# A nanobody against a Bacteroidales pyrophosphokinase

The target was 2-amino-4-hydroxy-6-hydroxymethyldihydropteridine pyrophosphokinase, a folate biosynthesis enzyme, from Bacteroidales.

Target sequence: MHTQDISVVLSLGSNCGDRERSVGEAMTWLSGILGDYMESEIYETLPVGHSGANYMNAVVSGSYPGSLSDLEMACKEYERSCGRDEESRREKRVPVDVDIVMADGEILRSRDYACSFFQQGYRQLTDNEKAGR

Starting nanobody (VHH): EVQLVESGGGLVQPGGSLRLSCTASGMIFDIIGMGWYRQAPGNQRELAATIISDGSTLYADSVKGRFTISRDKNTVYLQMNSLKPEDTAVYYCHLNLRVSRRRSKEYWGQGTQVTVSS

Predicted complex (target, then binder):
Amino acid sequence: MHTQDISVVLSLGSNCGDRERSVGEAMTWLSGILGDYMESEIYETLPVGHSGANYMNAVVSGSYPGSLSDLEMACKEYERSCGRDEESRREKRVPVDVDIVMADGEILRSRDYACSFFQQGYRQLTDNEKAGR
Amino acid sequence: EVQLVESGGGLVQPGGSLRLSCTASGMIFDIIGMGWYRQAPGNQRELAATIISDGSTLYADSVKGRFTISRDKNTVYLQMNSLKPEDTAVYYCHLNLRVSRRRSKEYWGQGTQVTVSS
């Protein structure tokens, strides 16, 4: 395989609108740009701090042949295209979040990494990796 | 084993057109995504275009309106119009194949050179 690819793990979440569809569509988008793609199920979690609407979440992994900054920009643009704006942030509405949590084995978002909303999906990926032998 | 066979690259003048094709062969089931990445000298490899199992398409901003991706069964095509010198790159066919319920495996072609030069 190409050794210049970066290995990434992303966290997906939505707390408004058709949450499951929003997460599923983001997963489909990522499956088109990540190689060796792997995904968790979509699952529901309580919001951090226990206020606001519940989230639907998933975790995905794969390889990206470009730079980390390019992927980060693509994820931010995707979020905006799905309705993330100044108003939604004020109202704590998350149409869909697409966050890079790990890259090349390094944890980029340590708070997110430690949270159950990420670990639940991430564990599914590591379990699937073992079973896929 | 799965193999990707690419064709259609070459040398073309600015404003010209090329059509790339890539055929997947072997034990091909459940294609998640199929498309093209490109790598210019000195740059990292980047997405050019991909078509996903639900029929949706993704394009790099730099090629939108000029490139069109399509797929017929195990063959993906990239129609490249209004070519610019910036499009000069090796174009690699990329296949994402589902191998289990929630996992895919990627495959890459050998690459085909596209050179846009006056």

The site centred on a target helix (T28 to I33) and the following loop (L34 to E41), which carries the acidic D36, E39 and E41. The binder's CDR2 lay against the helix, its CDR3 followed the loop, and its framework met the target's N-terminus and P65. Numbering is sequential along each chain, not by an antibody scheme.

All structures and changes in binding here were computed, not measured. Each trial mutated the parent, meaning the best binder up to that point.

## CDR2 on the helix, CDR3 along the loop

Trial 1. With L58Y/R103M, interaction with the target was predicted to be strongly disfavoured. In the parent, L58 of CDR2 rested on target W29 and G32, and R103 of CDR3 on target M38. The variant could not be placed reliably, so neither mutation could be singled out, and both were dropped.

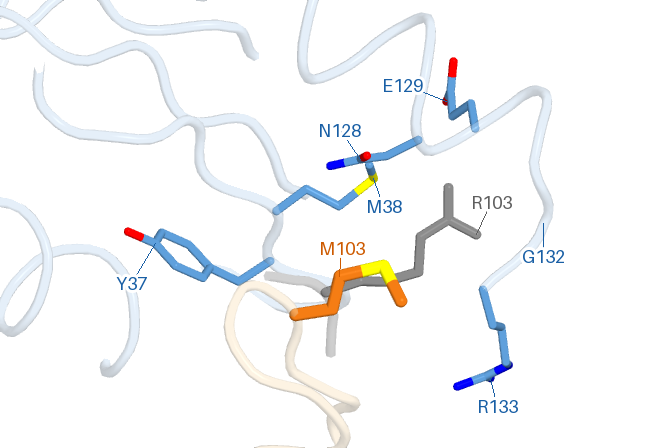
R103M near target M38 and E129, with the old side chain gray, the new one orange and target residues blue. These views use one predicted model apiece and draw its polar contacts as dashes; the text counts only contacts that most of the models share.

Trial 2. Modelling suggested that T50R/I52V/D54E loosened binding. All three CDR2 residues had faced the target helix: I52 lay against T28 and G32, while T50 met G32 and D54 grazed T28. A long arginine may have been hard to fit there, but no dependable pose emerged to show it. The parent stayed.

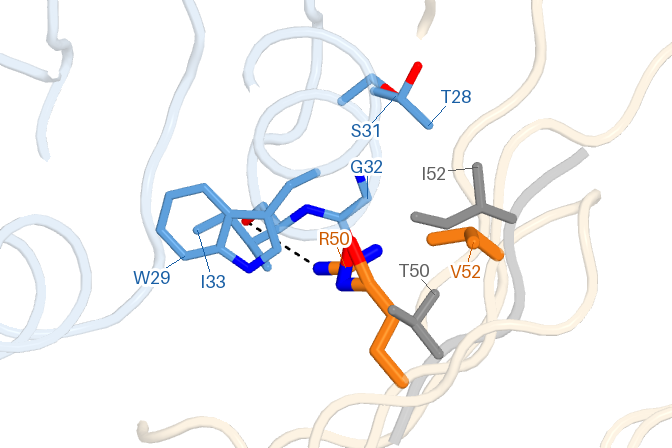
I52V and T50R beside target T28, G32 and I33.

Trial 3. R102F/S104G was probably a gain in predicted affinity. Binder position 102 gave up its salt bridge to target E39, but the phenyl ring kept the packing along E39 to E41 and also reached N128 and R133. Both backbone hydrogen bonds survived, from 102 to target E39 and from 104 to target Y37. Binder S100 gained a hydrogen bond, while other bonds from S104 and the framework were lost. Broader packing may have outweighed those losses, though neither mutation was tested alone. The pair was carried forward.

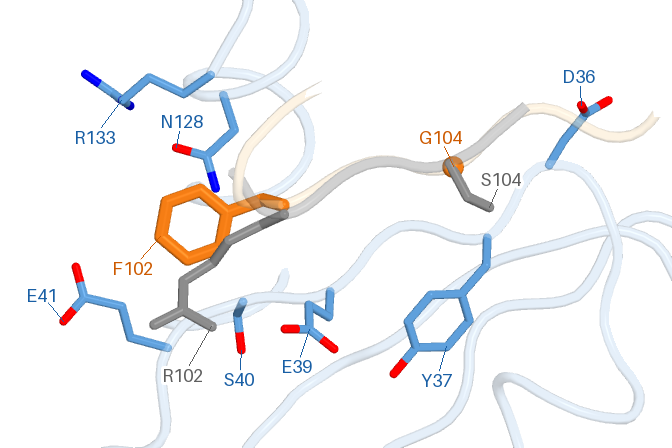
R102F/S104G with target Y37, E39, E41, N128 and R133.

Trial 4. The computed effect of T50I/R103D/E106S on binding was favourable. Binder E106 had sat near the like charges of target D5 and D36, and serine removed that charge while keeping the backbone hydrogen bond to D36. Binder I50 gained a hydrophobic contact with target I33, whereas D103 largely let go of target M38. Less repulsion and closer helix packing were both plausible causes. This variant became the parent.

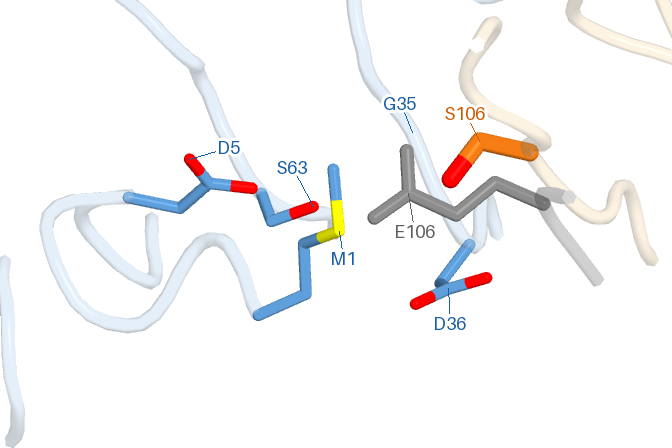
E106S near target D5, G35 and D36.

Trial 5. The predicted affinity of R101K/G104E/K105R came out far behind the parent's. Binder R101 and K105 had only brushed the target loop, while G104 was bonded backbone to backbone with target Y37. Glutamate there may have added unwelcome bulk and charge beside an acidic loop, but the variant's placement was too uncertain to tell. None was kept.

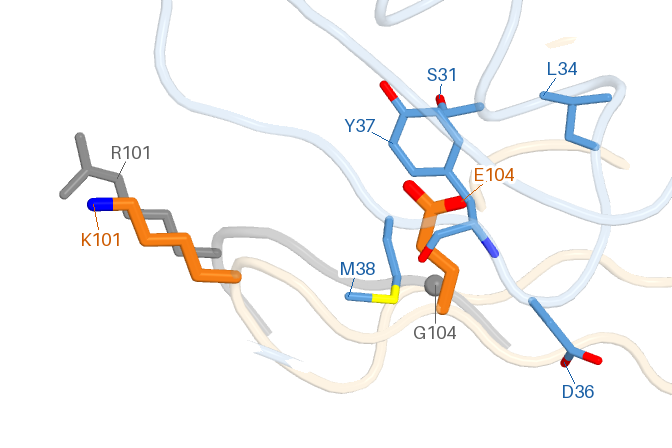
G104E and R101K near target D36, Y37 and M38, with the variant laid onto the parent's pose.

## The helix face and the patch around target M38

Trial 6. With I32H, interaction with the target was predicted to be favoured. Isoleucine at this CDR1 position had simply leaned on target S31, and histidine added a hydrogen bond to it. A polar partner probably suited the serine better, even though binder N96 lost its own bond to that residue and I50 slipped off target I33. H32 was carried forward.

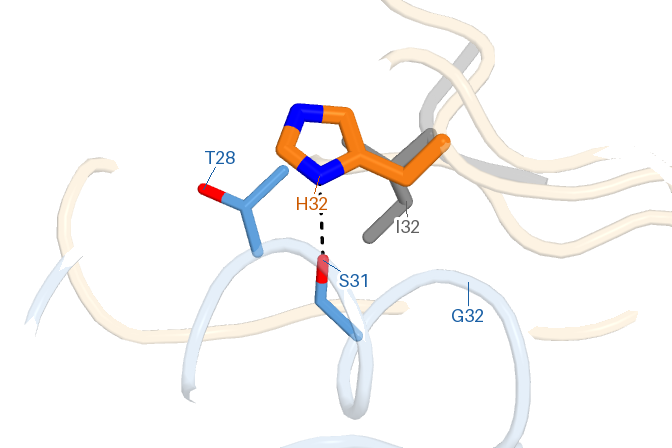
I32H beside target T28, S31 and G32.

Trial 7. The modelled complex suggested that H32R/D103F tightened binding. Binder R32 preserved the hydrogen bond and packing with target S31. D103, which in this parent formed a salt bridge with target R133, gave way to a ring lying against target M38, N128, E129 and G132. Binder R101 also gained a salt bridge to target E39. The two mutations' contributions could not be separated, and both were kept.

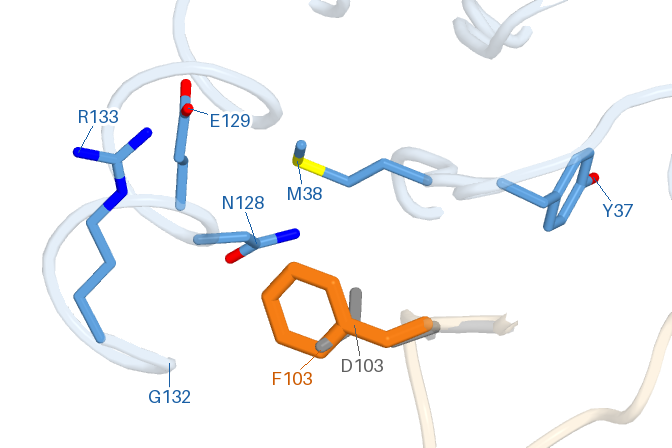
D103F among target M38, N128, E129, G132 and R133.

Trial 8. L58E was probably a large loss in predicted affinity. The leucine had covered target I33 and A74, and the variant had no reliable pose. Putting a carboxylate against these nonpolar side chains would be expected to cost hydration with no charge pairing in return. L58 stayed.

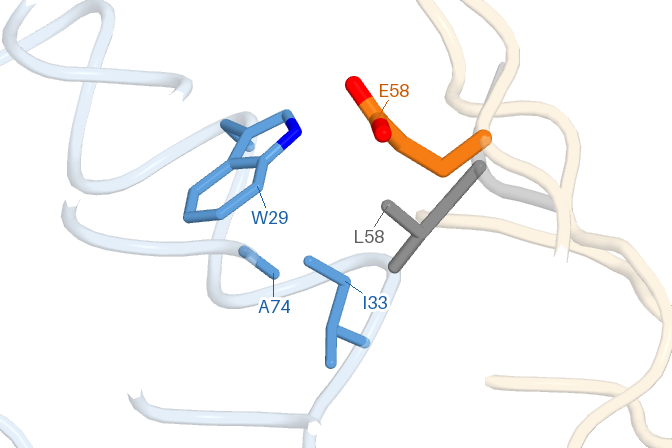
L58E near target W29, I33 and A74, with the variant laid onto the parent's pose.

Trial 9. The computed effect of F103N on binding was neutral. Asparagine only skimmed target Y37 and M38, giving up the ring's contacts with N128, E129 and G132, while binder F102 picked up target S40. The ring's packing therefore seemed to matter less than it looked, and trial 7 may have owed more to R32 or to removing the aspartate. The parent kept F103.

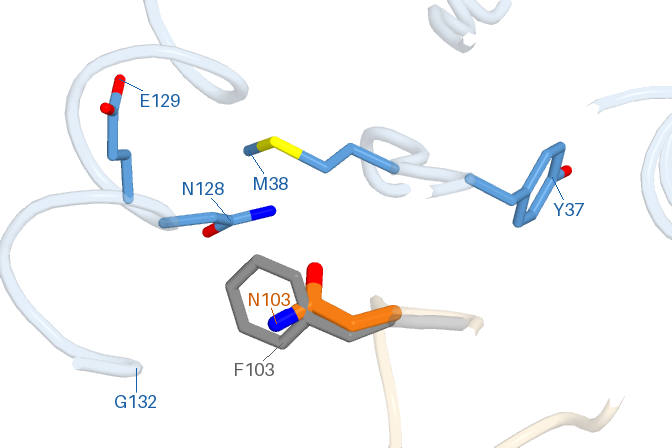
F103N with target Y37, M38, N128, E129 and G132.

## The CDR3 flanks and the end of the helix

Trial 10. In predicted affinity, R101Y/S106R came out far behind the parent. Binder Y101 lost the salt bridge to target E39, and framework R45 lost its hydrogen bond to the backbone of target P65. Yet R106, replacing a serine that made little contact, gained a salt bridge to target D5, a hydrogen bond to S63 and packing against G35 and P65. The contacts did not readily explain so large a drop. Both mutations were discarded.

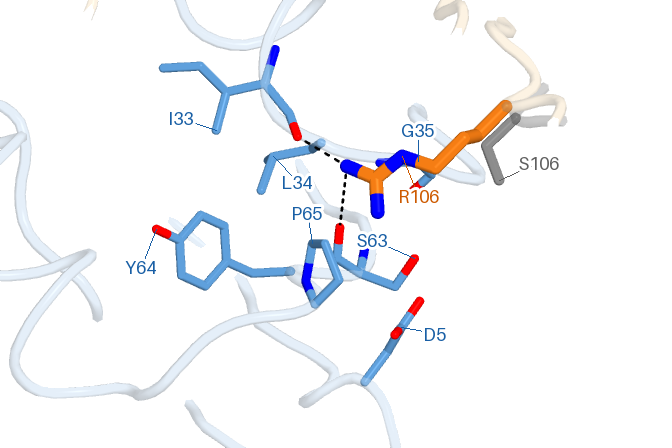
S106R with target D5, G35, S63 and P65.

Trial 11. With D54Q/N96T, interaction with the target was predicted to be essentially unaffected. Binder Q54 settled against target T28, and T96 hydrogen-bonded to the backbone of target S31 as well as G32. These gains may have been offset as binder L58 left target I33 and F103 left target G132. The parent was retained.

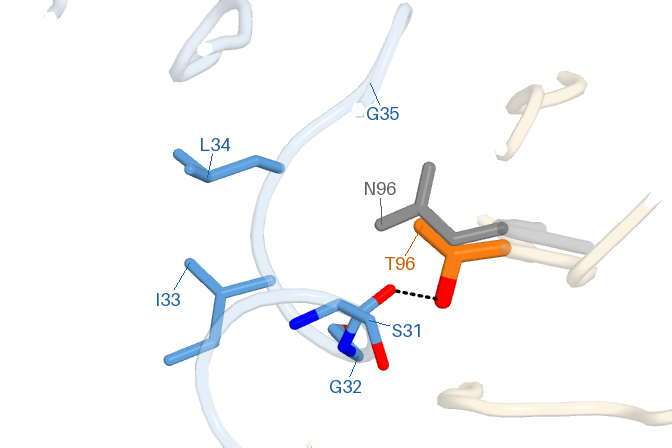
N96T beside target S31, G32 and L34.

## The CDR3 tip

Trial 12. The modelled complex suggested that F103Y/G104D loosened binding. Binder Y103 still lay on target M38 and G132, but no longer on N128 or E129. D104 kept the backbone bond to target Y37 and added packing there, while binder R98 lost a salt bridge to target E39. As in trial 5, an acid at 104 may have suited the acidic loop poorly, though it was not tested alone. Neither mutation was kept.

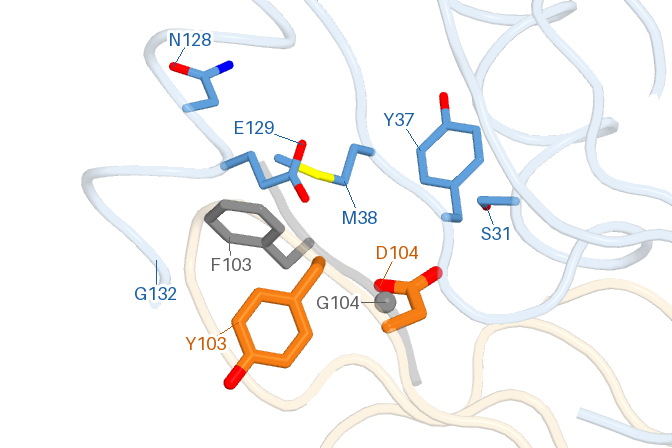
F103Y/G104D near target Y37, M38 and G132.

Trial 13. F103R/G104S probably made no real difference to predicted affinity. Both positions returned to their starting residues: R103 lay against target M38 and R133, and S104 kept the backbone bond to target Y37. This suggested that glycine was not essential, and pointed indirectly to F102 as the source of the gain in trial 3. The parent stayed.

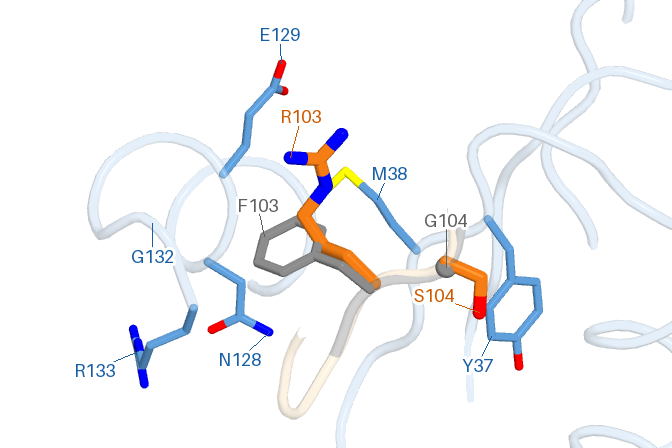
F103R/G104S near target Y37, M38 and R133.

Trial 14. The computed effect of F102Y on binding was neutral. Tyrosine held the backbone bond to target E39 and the packing against E41 and N128, and added a hydrogen bond to E41. Binder R101 also gained a salt bridge to target E41. Competition from water may have left these polar additions worth little. F102 remained.

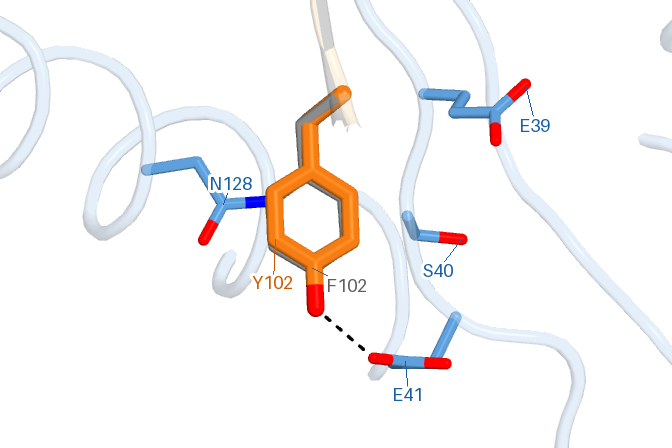
F102Y with target E39, S40, E41 and N128.

## CDR2 and the acidic loop

Trial 15. The predicted affinity of L58A/S106L came out far behind the parent's. Alanine shortened the side chain that had covered target I33 and A74, while leucine added nonpolar bulk where S106 had grazed target G35 and D36. No trustworthy pose resulted. Trial 8 made the loss of L58 the likelier cause, without clearing S106L. Both were dropped.

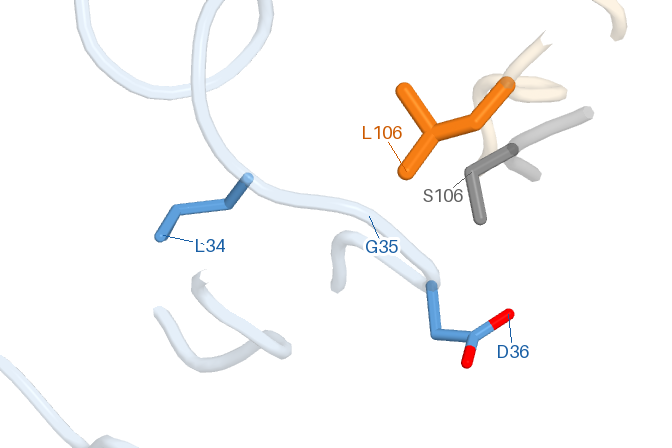
S106L beside target L34, G35 and D36.

Trial 16. With R101H/F102Y, interaction with the target was predicted to be strongly disfavoured. Binder H101 lacked the salt bridge to target E39, and Y102 lost the backbone bond to E39, lying against target Q124 instead. Since F102Y alone had been neutral, R101H was the likely cause, perhaps because the arginine had held the CDR3 tip in register. The parent was retained.

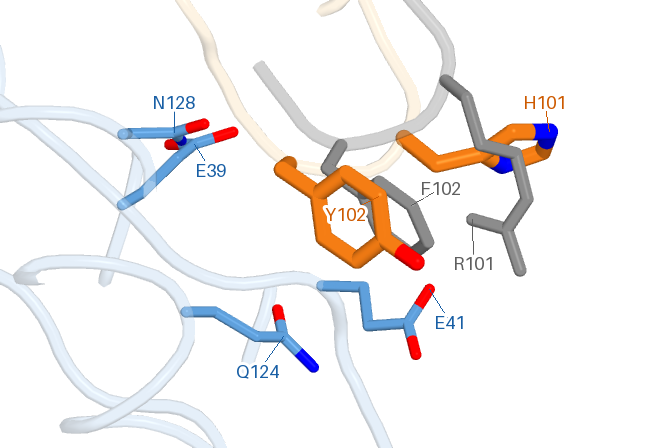
F102Y and R101H near target E39, E41, Q124 and N128, with the parent laid onto the new pose.

## The whole interface

The best design came from trial 7. It differed from the start by I32R/T50I/R102F/R103F/S104G/E106S and was predicted to bind far better.

Final sequence: EVQLVESGGGLVQPGGSLRLSCTASGMIFDIRGMGWYRQAPGNQRELAAIIISDGSTLYADSVKGRFTISRDKNTVYLQMNSLKPEDTAVYYCHLNLRVSRFFGKSYWGQGTQVTVSS

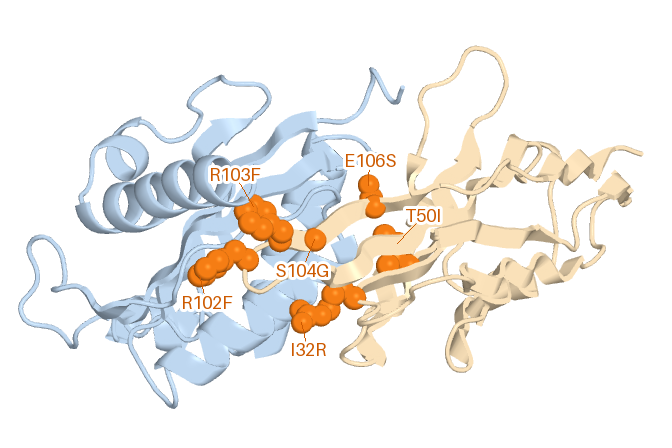
The final complex, with the target pale blue, the binder pale orange and side chains that differ from the start as orange spheres.

The predictions favoured a binder whose CDR3 backbone paired with target Y37 and E39, with an aromatic ring at 102 and arginine at 101 facing target E39. Along the target helix, they favoured leucine at binder 58 over I33 and nearby A74, and a hydrogen-bonding histidine or arginine at binder 32 beside target S31. Framework Y37, R45 and W108, never mutated, held the region around target P65.

Small, uncharged residues fared best at binder 104 (glycine or serine) and 106 (serine), while 103 accepted phenylalanine, asparagine or arginine. The predictions argued most clearly against replacing L58 or R101. Acids at 104 and acidic or bulky side chains at 106 also looked worth avoiding, although that evidence came only from combined mutations.